The starting design is a nanobody (VHH) that lies across the beta strands of an archaeal ketosteroid isomerase-related protein and reaches a few of the adjoining loops. All structures and binding effects described here are predicted by computation, and none was measured at the bench.

Target: MDRTACVREYYRCLDADDYETLRSLLAPDFVQRRPDREFTGRDAFVSFMESERPVTDTTHELTTLCDAPMGIAAYGHVVAADGESLFEFIDVFRFDGDQITELETYA

Starting design: QLQLVESGGGLVQAGGSLRLSCTASGSSFGMGWFRQGPGKEREFVAVIILKDGSTFYVDSVKGRFTISRDNAKNTLYLQMNSLKSEDTAVYYCAAFLASPKDARIYWGKGTRVTVSS

Predicted complex (target, then binder):
């Protein structure tokens, strides 16, 4: 799976609550840095997204994916079930092989 | 809080070049250029991650545009070569902060670029 397809699958998994597939996209030592917190380790991140994330029933609408040697930058909007755009985001993904090792989220 | 001031826009013929500048009033973890053409939504153009200098470009500008940063002057540049009419837009500087208390995207007011054919 190429990196662009991997990133699109990442967002599909979040939007579809597909945590088994989500786990397979991430390296065991995956780290996400967000505005308000950091998750260290794939297990901590996936467990949080599965059972504790504060806003659900949303869709990530991607405007741009940009491929580079070191990773992928994504720009888009998170949209609520009623169609309201909640916020814009920039995600920067880094890879080891075909698994995501780092995600920095700016929103 | 964080202030971004763009300059360098203008009118240029297709095939020409322009260099945009953006001076930031504070530190950031990444900076970039976005653009908005008439009647269109804002589009990602290029981003530079200041930690390691990684750059990202939308496909339509690869090979023609170069993003760079002068850390001493806290200034972001976009060198735009081989300009096309499709590049006509208002170009916005953006800064990305990734601190626990200030991890928002900050936008400049924009600088207008018009590419005539």
């Amino acid at each position: 799976m190429d990196r662009t397809a991997c990133v699109r699958e990442y967002y599909r998994c979040l939007d579809a609550d597909d945590y088994e597939t989500l786990r397979s996209l991430l390296a065991p030592d995956f780290v996400q840095r967000r505005p308000d917190r950091e998750f260290t380790g794939r297990d901590a991140f996936v467990s949080f997204m599965e059972s504790e994330r504060p806003v659900t029933d949303t869709t990530h609408e991607l405007t741009t994916l940009c491929d580079a040697p070191m990773g992928i930058a994504a720009y888009g909007h998170v949209v609520a079930a009623d169609g309201e755009s909640l916020f814009e985001f920039i995600d920067v993904f880094r890879f080891d092989g075909d698994q995501i090792t780092e995600l920095e989220t700016y929103a | 809080q964080l202030q971004l001031v763009e300059s360098g826009g203008g009118l240029v013929q297709a095939g020409g070049s322009l260099r945009l500048s953006c001076t930031a009033s504070g530190s950031s973890f990444g900076m970039g250029w976005f653009r908005q053409g008439p009647g269109k939504e804002r589009e990602f153009v290029a981003v530079i991650i200041l930690k390691d200098g990684s750059t990202f470009y939308v496909d339509s500008v690869k090979g023609r545009f170069t993003i760079s940063r002068d850390n001493a002057k806290n200034t972001l540049y976009l060198q735009m070569n081989s300009l096309k009419s499709e590049d006509t837009a208002v170009y916005y500087c953006a800064a990305f902060l990734a601190s626990p208390k200030d991890a928002r995207i900050y936008w400049g007011k924009g600088t207008r670029v018009t590419v005539s054919s």

Numbering runs sequentially along each chain, without an antibody scheme. Much of the interface is hydrophobic. Binder F56 covers target A68, G71, I72, A73 and V92, while binder F44 rests against target T64, C66, A73 and Y75. Binder F34, F96 and I105 gather around target I90, and binder F29 and F96 meet target Y106. Among the polar contacts, binder D52 and S54 both engage target R94, and binder K62 hydrogen-bonds to the backbone of target D67.

Every substitution is in the binder. Each mutant is built on the current lead and compared with it, beginning with the starting design.

The first mutant is T55Y, at a threonine that only grazes target A68. By the model, it is about as likely to bind as the start, so the threonine stays. The tyrosine brushes target A68 and M70, apparently too lightly for the extra bulk to matter.

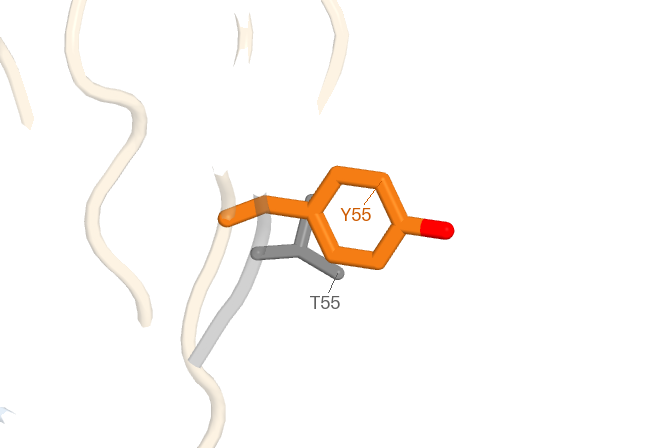
T55Y, with the old side chain in gray and the new one in orange; target residues are blue in close-ups, but none is near enough to be drawn here. Only one of the repeated predictions is pictured each time, with dashes for its possible hydrogen bonds; the description keeps to bonds found in a majority of the models.

D52S replaces the aspartate that forms a salt bridge with target R94. The model rates this mutant far less likely to bind. Serine makes only slight contact with the arginine, and the lost charge pair is the probable cause. Binder F29 gains contact with target E104 and binder K51 no longer sits near the like charge of target R33, but these shifts do not make up the difference.

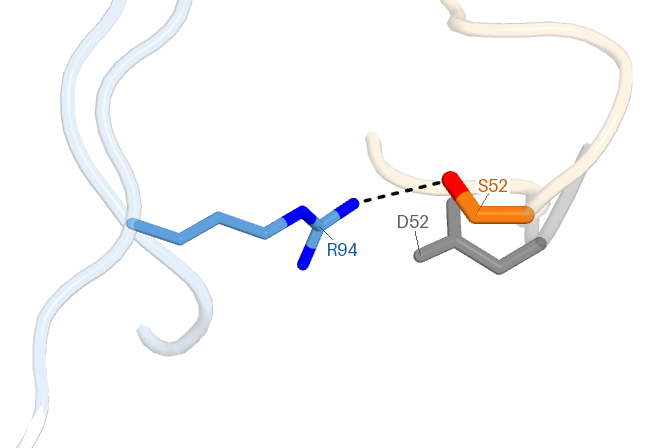
D52S beside target R94.

L97W changes a leucine that has no consistent contact with the target. This mutant is more likely to bind, by the model, and becomes the current lead. The tryptophan lies against target R34, P35 and Y106, which suggests that its large ring covers surface the leucine did not reach.

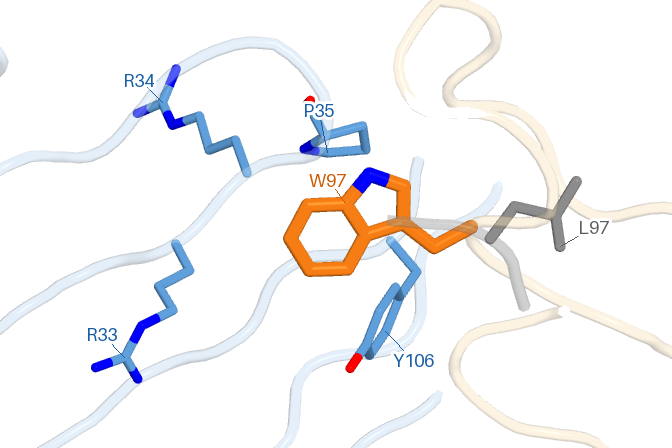
L97W with target R33, R34, P35 and Y106.

With W97 in place, D52P puts proline where the aspartate pairs with target R94. Predicted binding becomes far less likely. Proline only skims the arginine, and binder K51 loses both its salt bridge to target E104 and its proximity to target R33. The missing negative charge is again the simplest explanation, though proline may also constrain the loop.

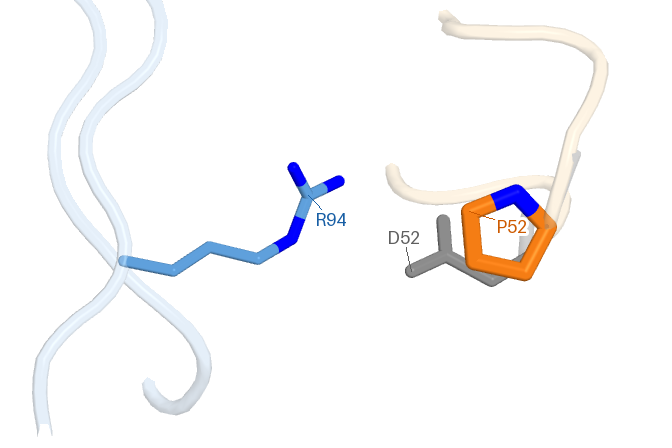
D52P next to target R94.

D52T exchanges the same salt-bridging aspartate for threonine. This one is also far less likely to bind in the model, and D52 is retained. Threonine hardly meets target R94, and the bridge from binder K51 to target E104 disappears. Together with serine, it suggests that a neutral hydroxyl cannot stand in for a carboxylate facing this arginine.

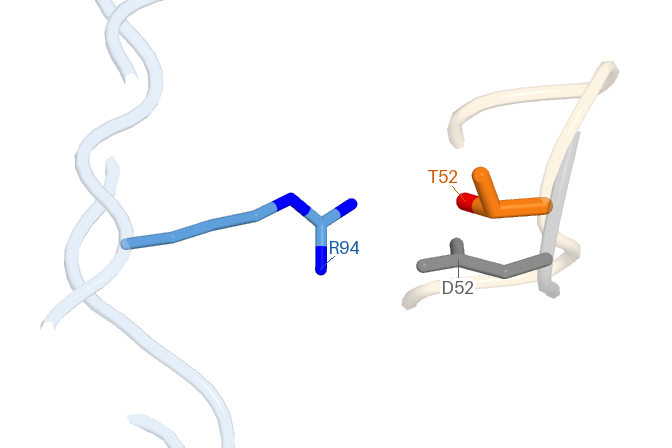
D52T and target R94.

The next mutant combines F56L and F96Y. In the current lead, F56 covers target A68, M70, G71, I72, A73 and V92, and F96 touches target I90 and Y106. The model finds the pair far less likely to bind. Leucine gives up target G71 and V92, while tyrosine trades target I90 for P35. Elsewhere, binder M31, L50 and V58 gain contacts, and binder K51 loses its bridge to target E104. Poorer hydrophobic coverage is a plausible cause, but this mutant cannot divide the blame between its substitutions.

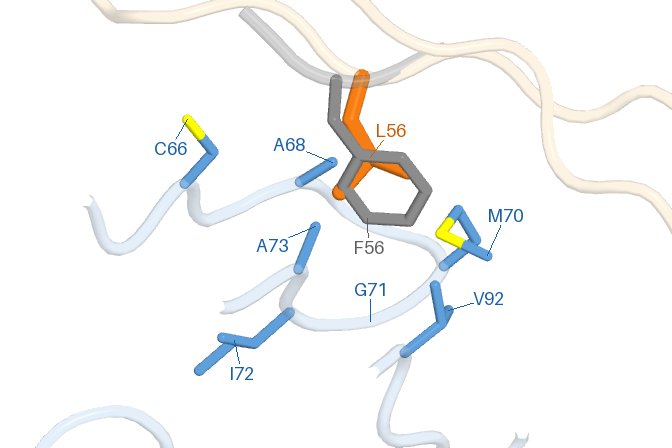
F56L with target C66, A68, M70, G71, I72, A73 and V92.

F56V alone changes the phenylalanine lying over that same target patch. Binding is far less likely, by the model, so F56 stays. Valine keeps target A68, M70 and A73 but loses G71, I72 and V92, while binder I105 picks up target F89. A short, branched side chain probably cannot span the surface that a flat aromatic ring covers.

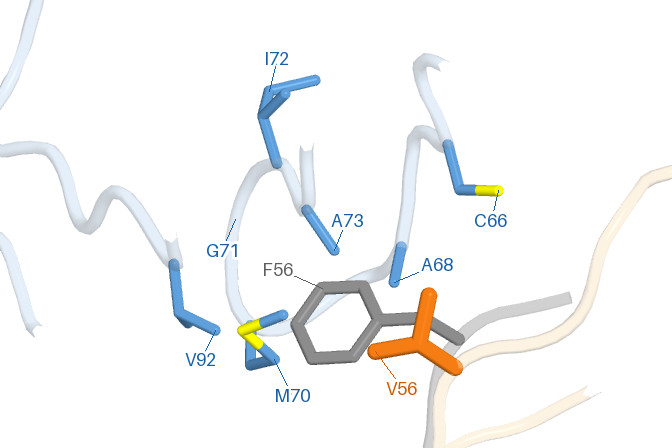
F56V among target C66, A68, M70, G71, I72, A73 and V92.

T55F returns to the threonine at the edge of target A68. The model makes this mutant less likely to bind, and it is set aside. Phenylalanine brushes target A68 and M70 just as tyrosine did without penalty, so the contacts do not explain the drop.

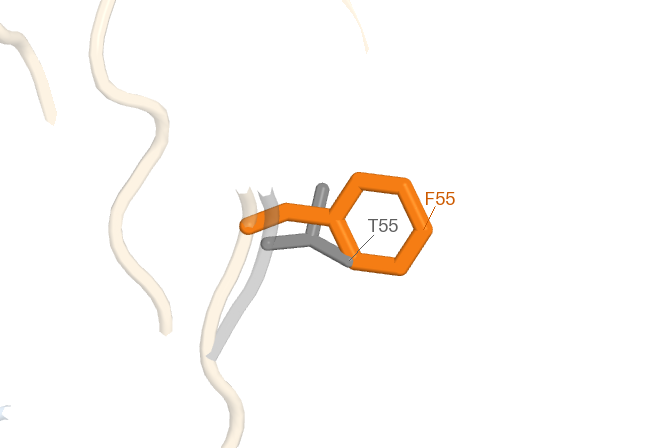
T55F, with no target residue near enough to be drawn.

W97G and I105R come together, replacing the tryptophan against target R34, P35 and Y106 and the isoleucine against target I90. By the model, the double mutant is more likely to bind, and both substitutions pass into the current lead. Glycine makes no lasting target contact, and binder F44 loses target T64. The arginine, however, forms a salt bridge with target E88, rests against target A107 and hydrogen-bonds to its backbone. These polar contacts may outweigh the lost tryptophan surface, although glycine could also help by freeing the loop, and neither substitution is tested alone here.

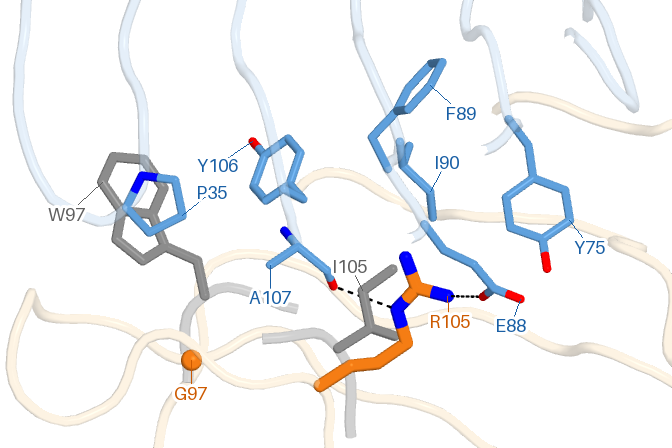
I105R and W97G with target P35, Y75, E88, F89, I90, Y106 and A107.

K51R alters a lysine that, in this lead, bridges to target E102 and E104 while sitting near the positive charge of target R33. The predicted likelihood of binding is essentially unchanged, and the lysine stays. Arginine keeps both bridges but lies near target R94 as well as R33. Binder F29 and F44 gain contacts, and binder R105 loses its backbone hydrogen bond. Attraction and repulsion may roughly cancel in this patch of mixed charge.

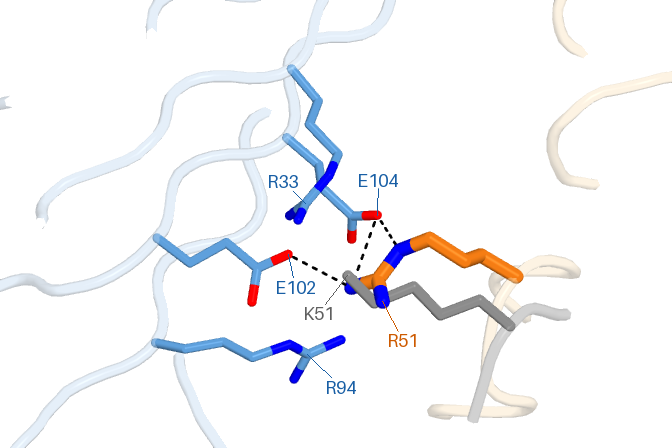
K51R amid target R33, R94, E102 and E104.

Another double mutant pairs D52W, at the aspartate bridging to target R94, with P100F, at a proline touching target D36. It comes out far less likely to bind in the model. Tryptophan lies against target R94 and E104 and hydrogen-bonds to the latter, while phenylalanine reaches target R34, T105 and A107. Binder K51 also loses its bridge to target E102. The new surface apparently cannot replace the aspartate's salt bridge, which fits the other substitutions at 52, though P100F may share the blame.

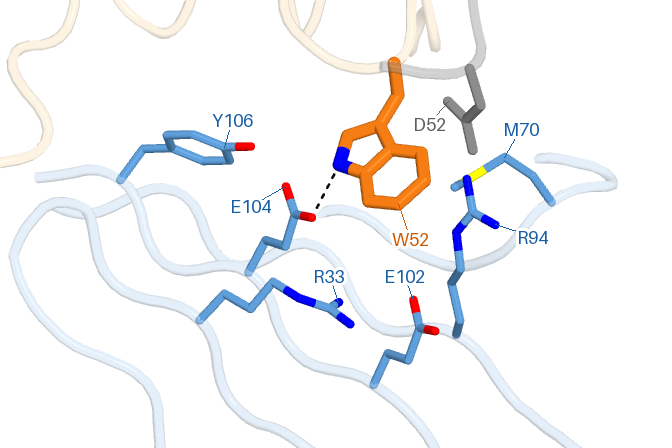
D52W with target R33, M70, R94, E102, E104 and Y106.

F29K puts lysine in place of a phenylalanine that leans on target Y106. The model judges this mutant more likely to bind, making it the current lead. Lysine still lies against that tyrosine, binder F44 regains target T64, and binder K51 loses its bridge to target E102. The contacts offer no clear reason for the gain. One possibility is that lysine's methylene chain preserves the contact while its charged tip suits a partly exposed site.

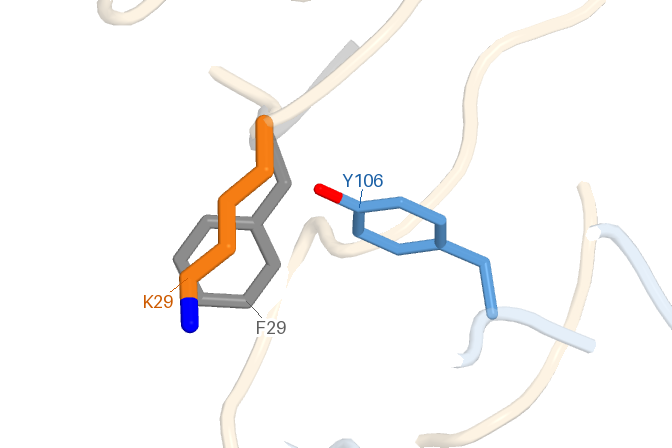
F29K beside target Y106.

R105H replaces the arginine that now bridges to target E88, touches target I90 and A107, and hydrogen-bonds to the A107 backbone. This mutant is less likely to bind, by the model. Histidine sits against target E88, F89 and I90 and finds a hydrogen bond to the backbone of target Y106. Being shorter and mostly neutral, it makes no salt bridge, which probably accounts for the decline.

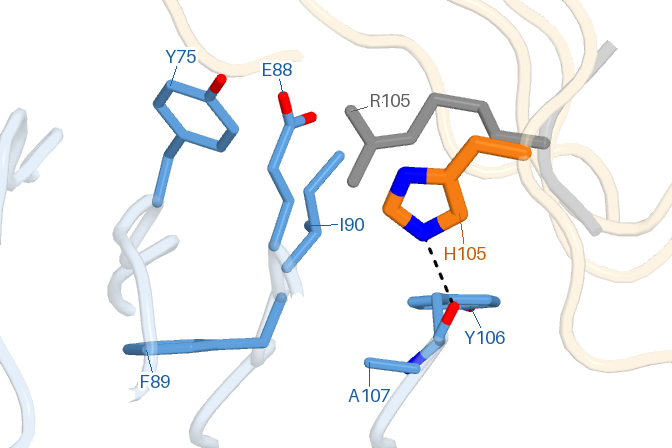
R105H with target Y75, E88, F89, I90, Y106 and A107.

T55M places a flexible, nonpolar side chain where threonine grazes target A68. The model sees no real difference in the likelihood of binding, and the current lead stands. Methionine makes the same glancing contact, so it seems to add little to the interface. A salt bridge appears between binder R42 and target E88, with no evident benefit.

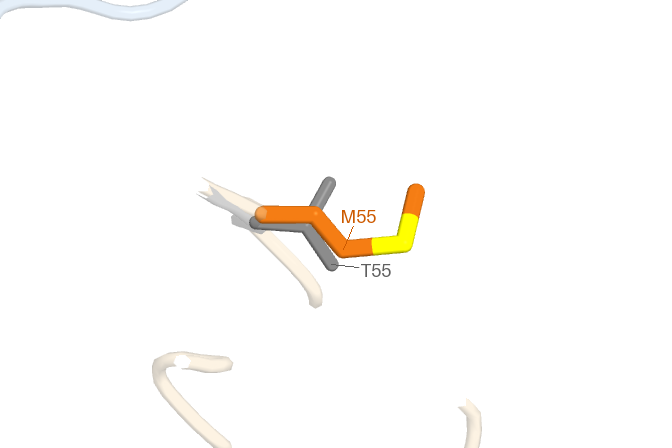
T55M, with no target residue within drawing distance.

F96Y, this time alone, adds a hydroxyl to the ring that touches target I90 and Y106. Predicted binding is less likely. Tyrosine keeps both contacts, but binder R105 loses target I90 and its hydrogen bond to the target A107 backbone. Binder F44 gains target I90 and binder R42 bridges to target E88, without rescuing the mutant. The hydroxyl may be awkward to accommodate in this hydrophobic cluster, unsettling nearby contacts.

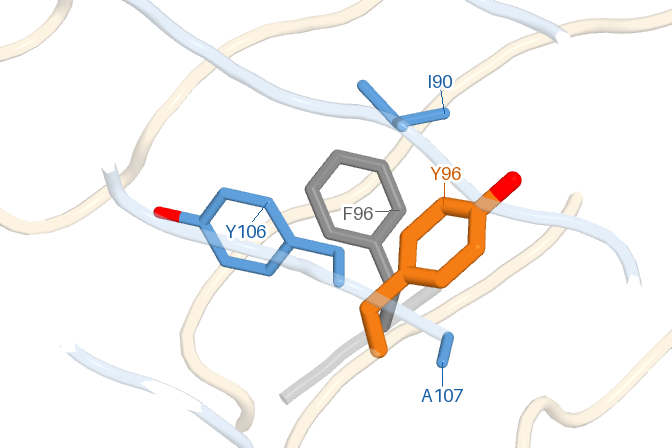
F96Y with target I90, Y106 and A107.

S54Q with R105E changes both the serine that hydrogen-bonds to target R94 and the arginine that engages target E88, I90 and A107. By the model, the result is far less likely to bind. Glutamine touches target M70 but drops the hydrogen bond, and glutamate loses the arginine's contacts while placing a negative charge beside target E88. Repulsion there would fit the preference suggested by R105H, though the cost of each substitution cannot be separated.

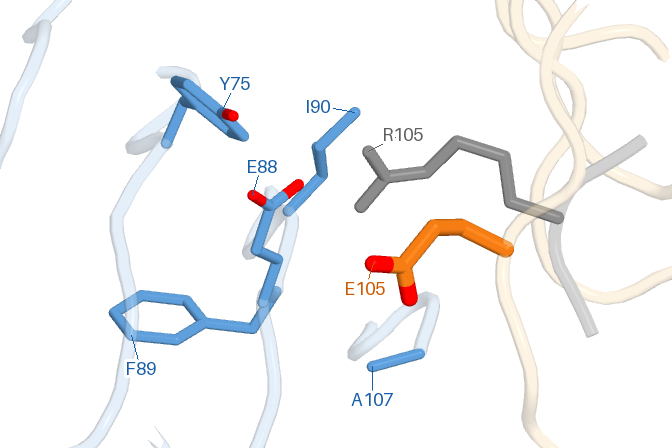
R105E with target Y75, E88, F89, I90 and A107.

F56Y adds a hydroxyl to the ring now covering target C66, A68, G71, I72, A73 and V92. The mutant is modelled as about equally likely to bind, so phenylalanine remains. Tyrosine holds all of that patch except C66 and adds a hydrogen bond to target R94, while binder D52 and S54 gain target M70. Set beside leucine and valine, this suggests that the aromatic ring is what matters. Here the hydroxyl has a polar partner within reach, which may be why it is tolerated.

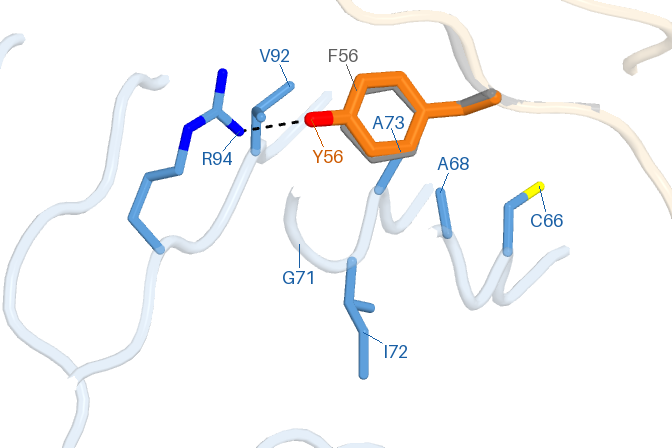
F56Y over target C66, A68, G71, I72, A73, V92 and R94.

The next mutant repeats F56Y over that patch and adds K51G, removing the lysine that bridges to target E104 near target R33. Its modelled chance of binding is level with the current lead's, and neither substitution is kept. Glycine has no regular target contact, and tyrosine covers the same surface as before, without the hydrogen bond. The lysine thus appears dispensable, perhaps because removing it sheds a repulsion along with an attraction.

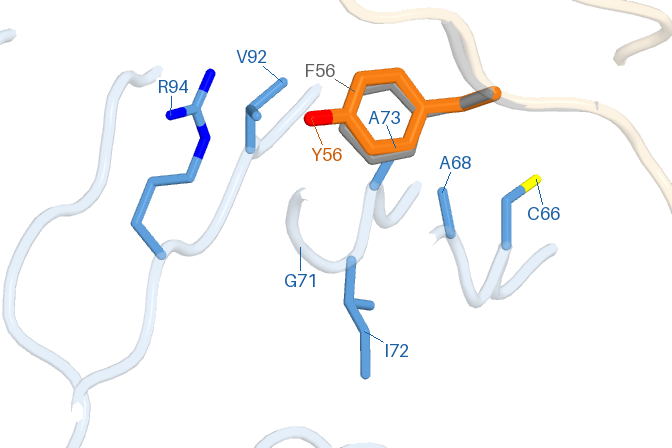
F56Y in the double mutant, with target C66, A68, G71, I72, A73, V92 and R94.

P100R changes a proline that, in this lead, only skims target P35. Binding is neither more nor less likely to any clear degree, by the model, and the proline stays. Arginine makes the same faint contact and forms no salt bridge, so the position probably lies at the fringe of the interface.

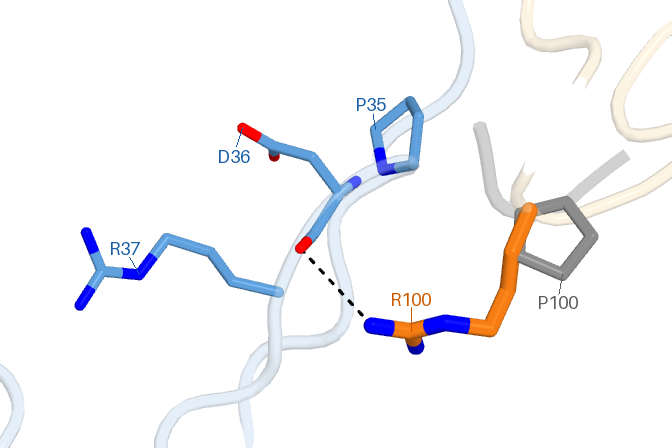
P100R near target P35, D36 and R37.

The best design in the series carries F29K, L97G and I105R relative to the start. By the model, it is far more likely to bind than the starting design, and its interface is predicted with confidence.

Final design: QLQLVESGGGLVQAGGSLRLSCTASGSSKGMGWFRQGPGKEREFVAVIILKDGSTFYVDSVKGRFTISRDNAKNTLYLQMNSLKSEDTAVYYCAAFGASPKDARRYWGKGTRVTVSS

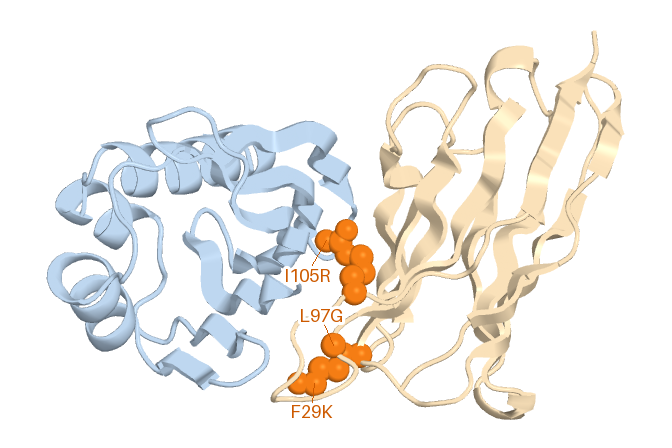
The whole final complex, with the target in pale blue, the binder in pale orange and the side chains that differ from the start as orange spheres.

For this target, the predictions favor an aromatic center flanked by matched charges. Binder position 56 needs a ring, phenylalanine or tyrosine, broad enough to span target A68, G71, I72, A73 and V92. Binder 96 does better with phenylalanine than tyrosine against target I90 and Y106. Aspartate at binder 52, facing target R94, is strongly preferred, and arginine is the best residue tried at binder 105, where it pairs with target E88 and reaches the A107 backbone. Binder F34, F44, S54 and K62 also hold contacts in the final design, although none was varied alone.

Around the edges, the predictions prefer lysine to phenylalanine at binder 29. At binder 97, tryptophan beats leucine, while glycine is supported only in company with R105. Binder positions 51, 55 and 100 accept some changes but show no predicted gain, and phenylalanine at 55 is unfavorable. The main things the model argues against are removing the negative charge at 52, shrinking 56 to an aliphatic side chain, adding a hydroxyl at 96, and giving up or reversing the positive charge at 105.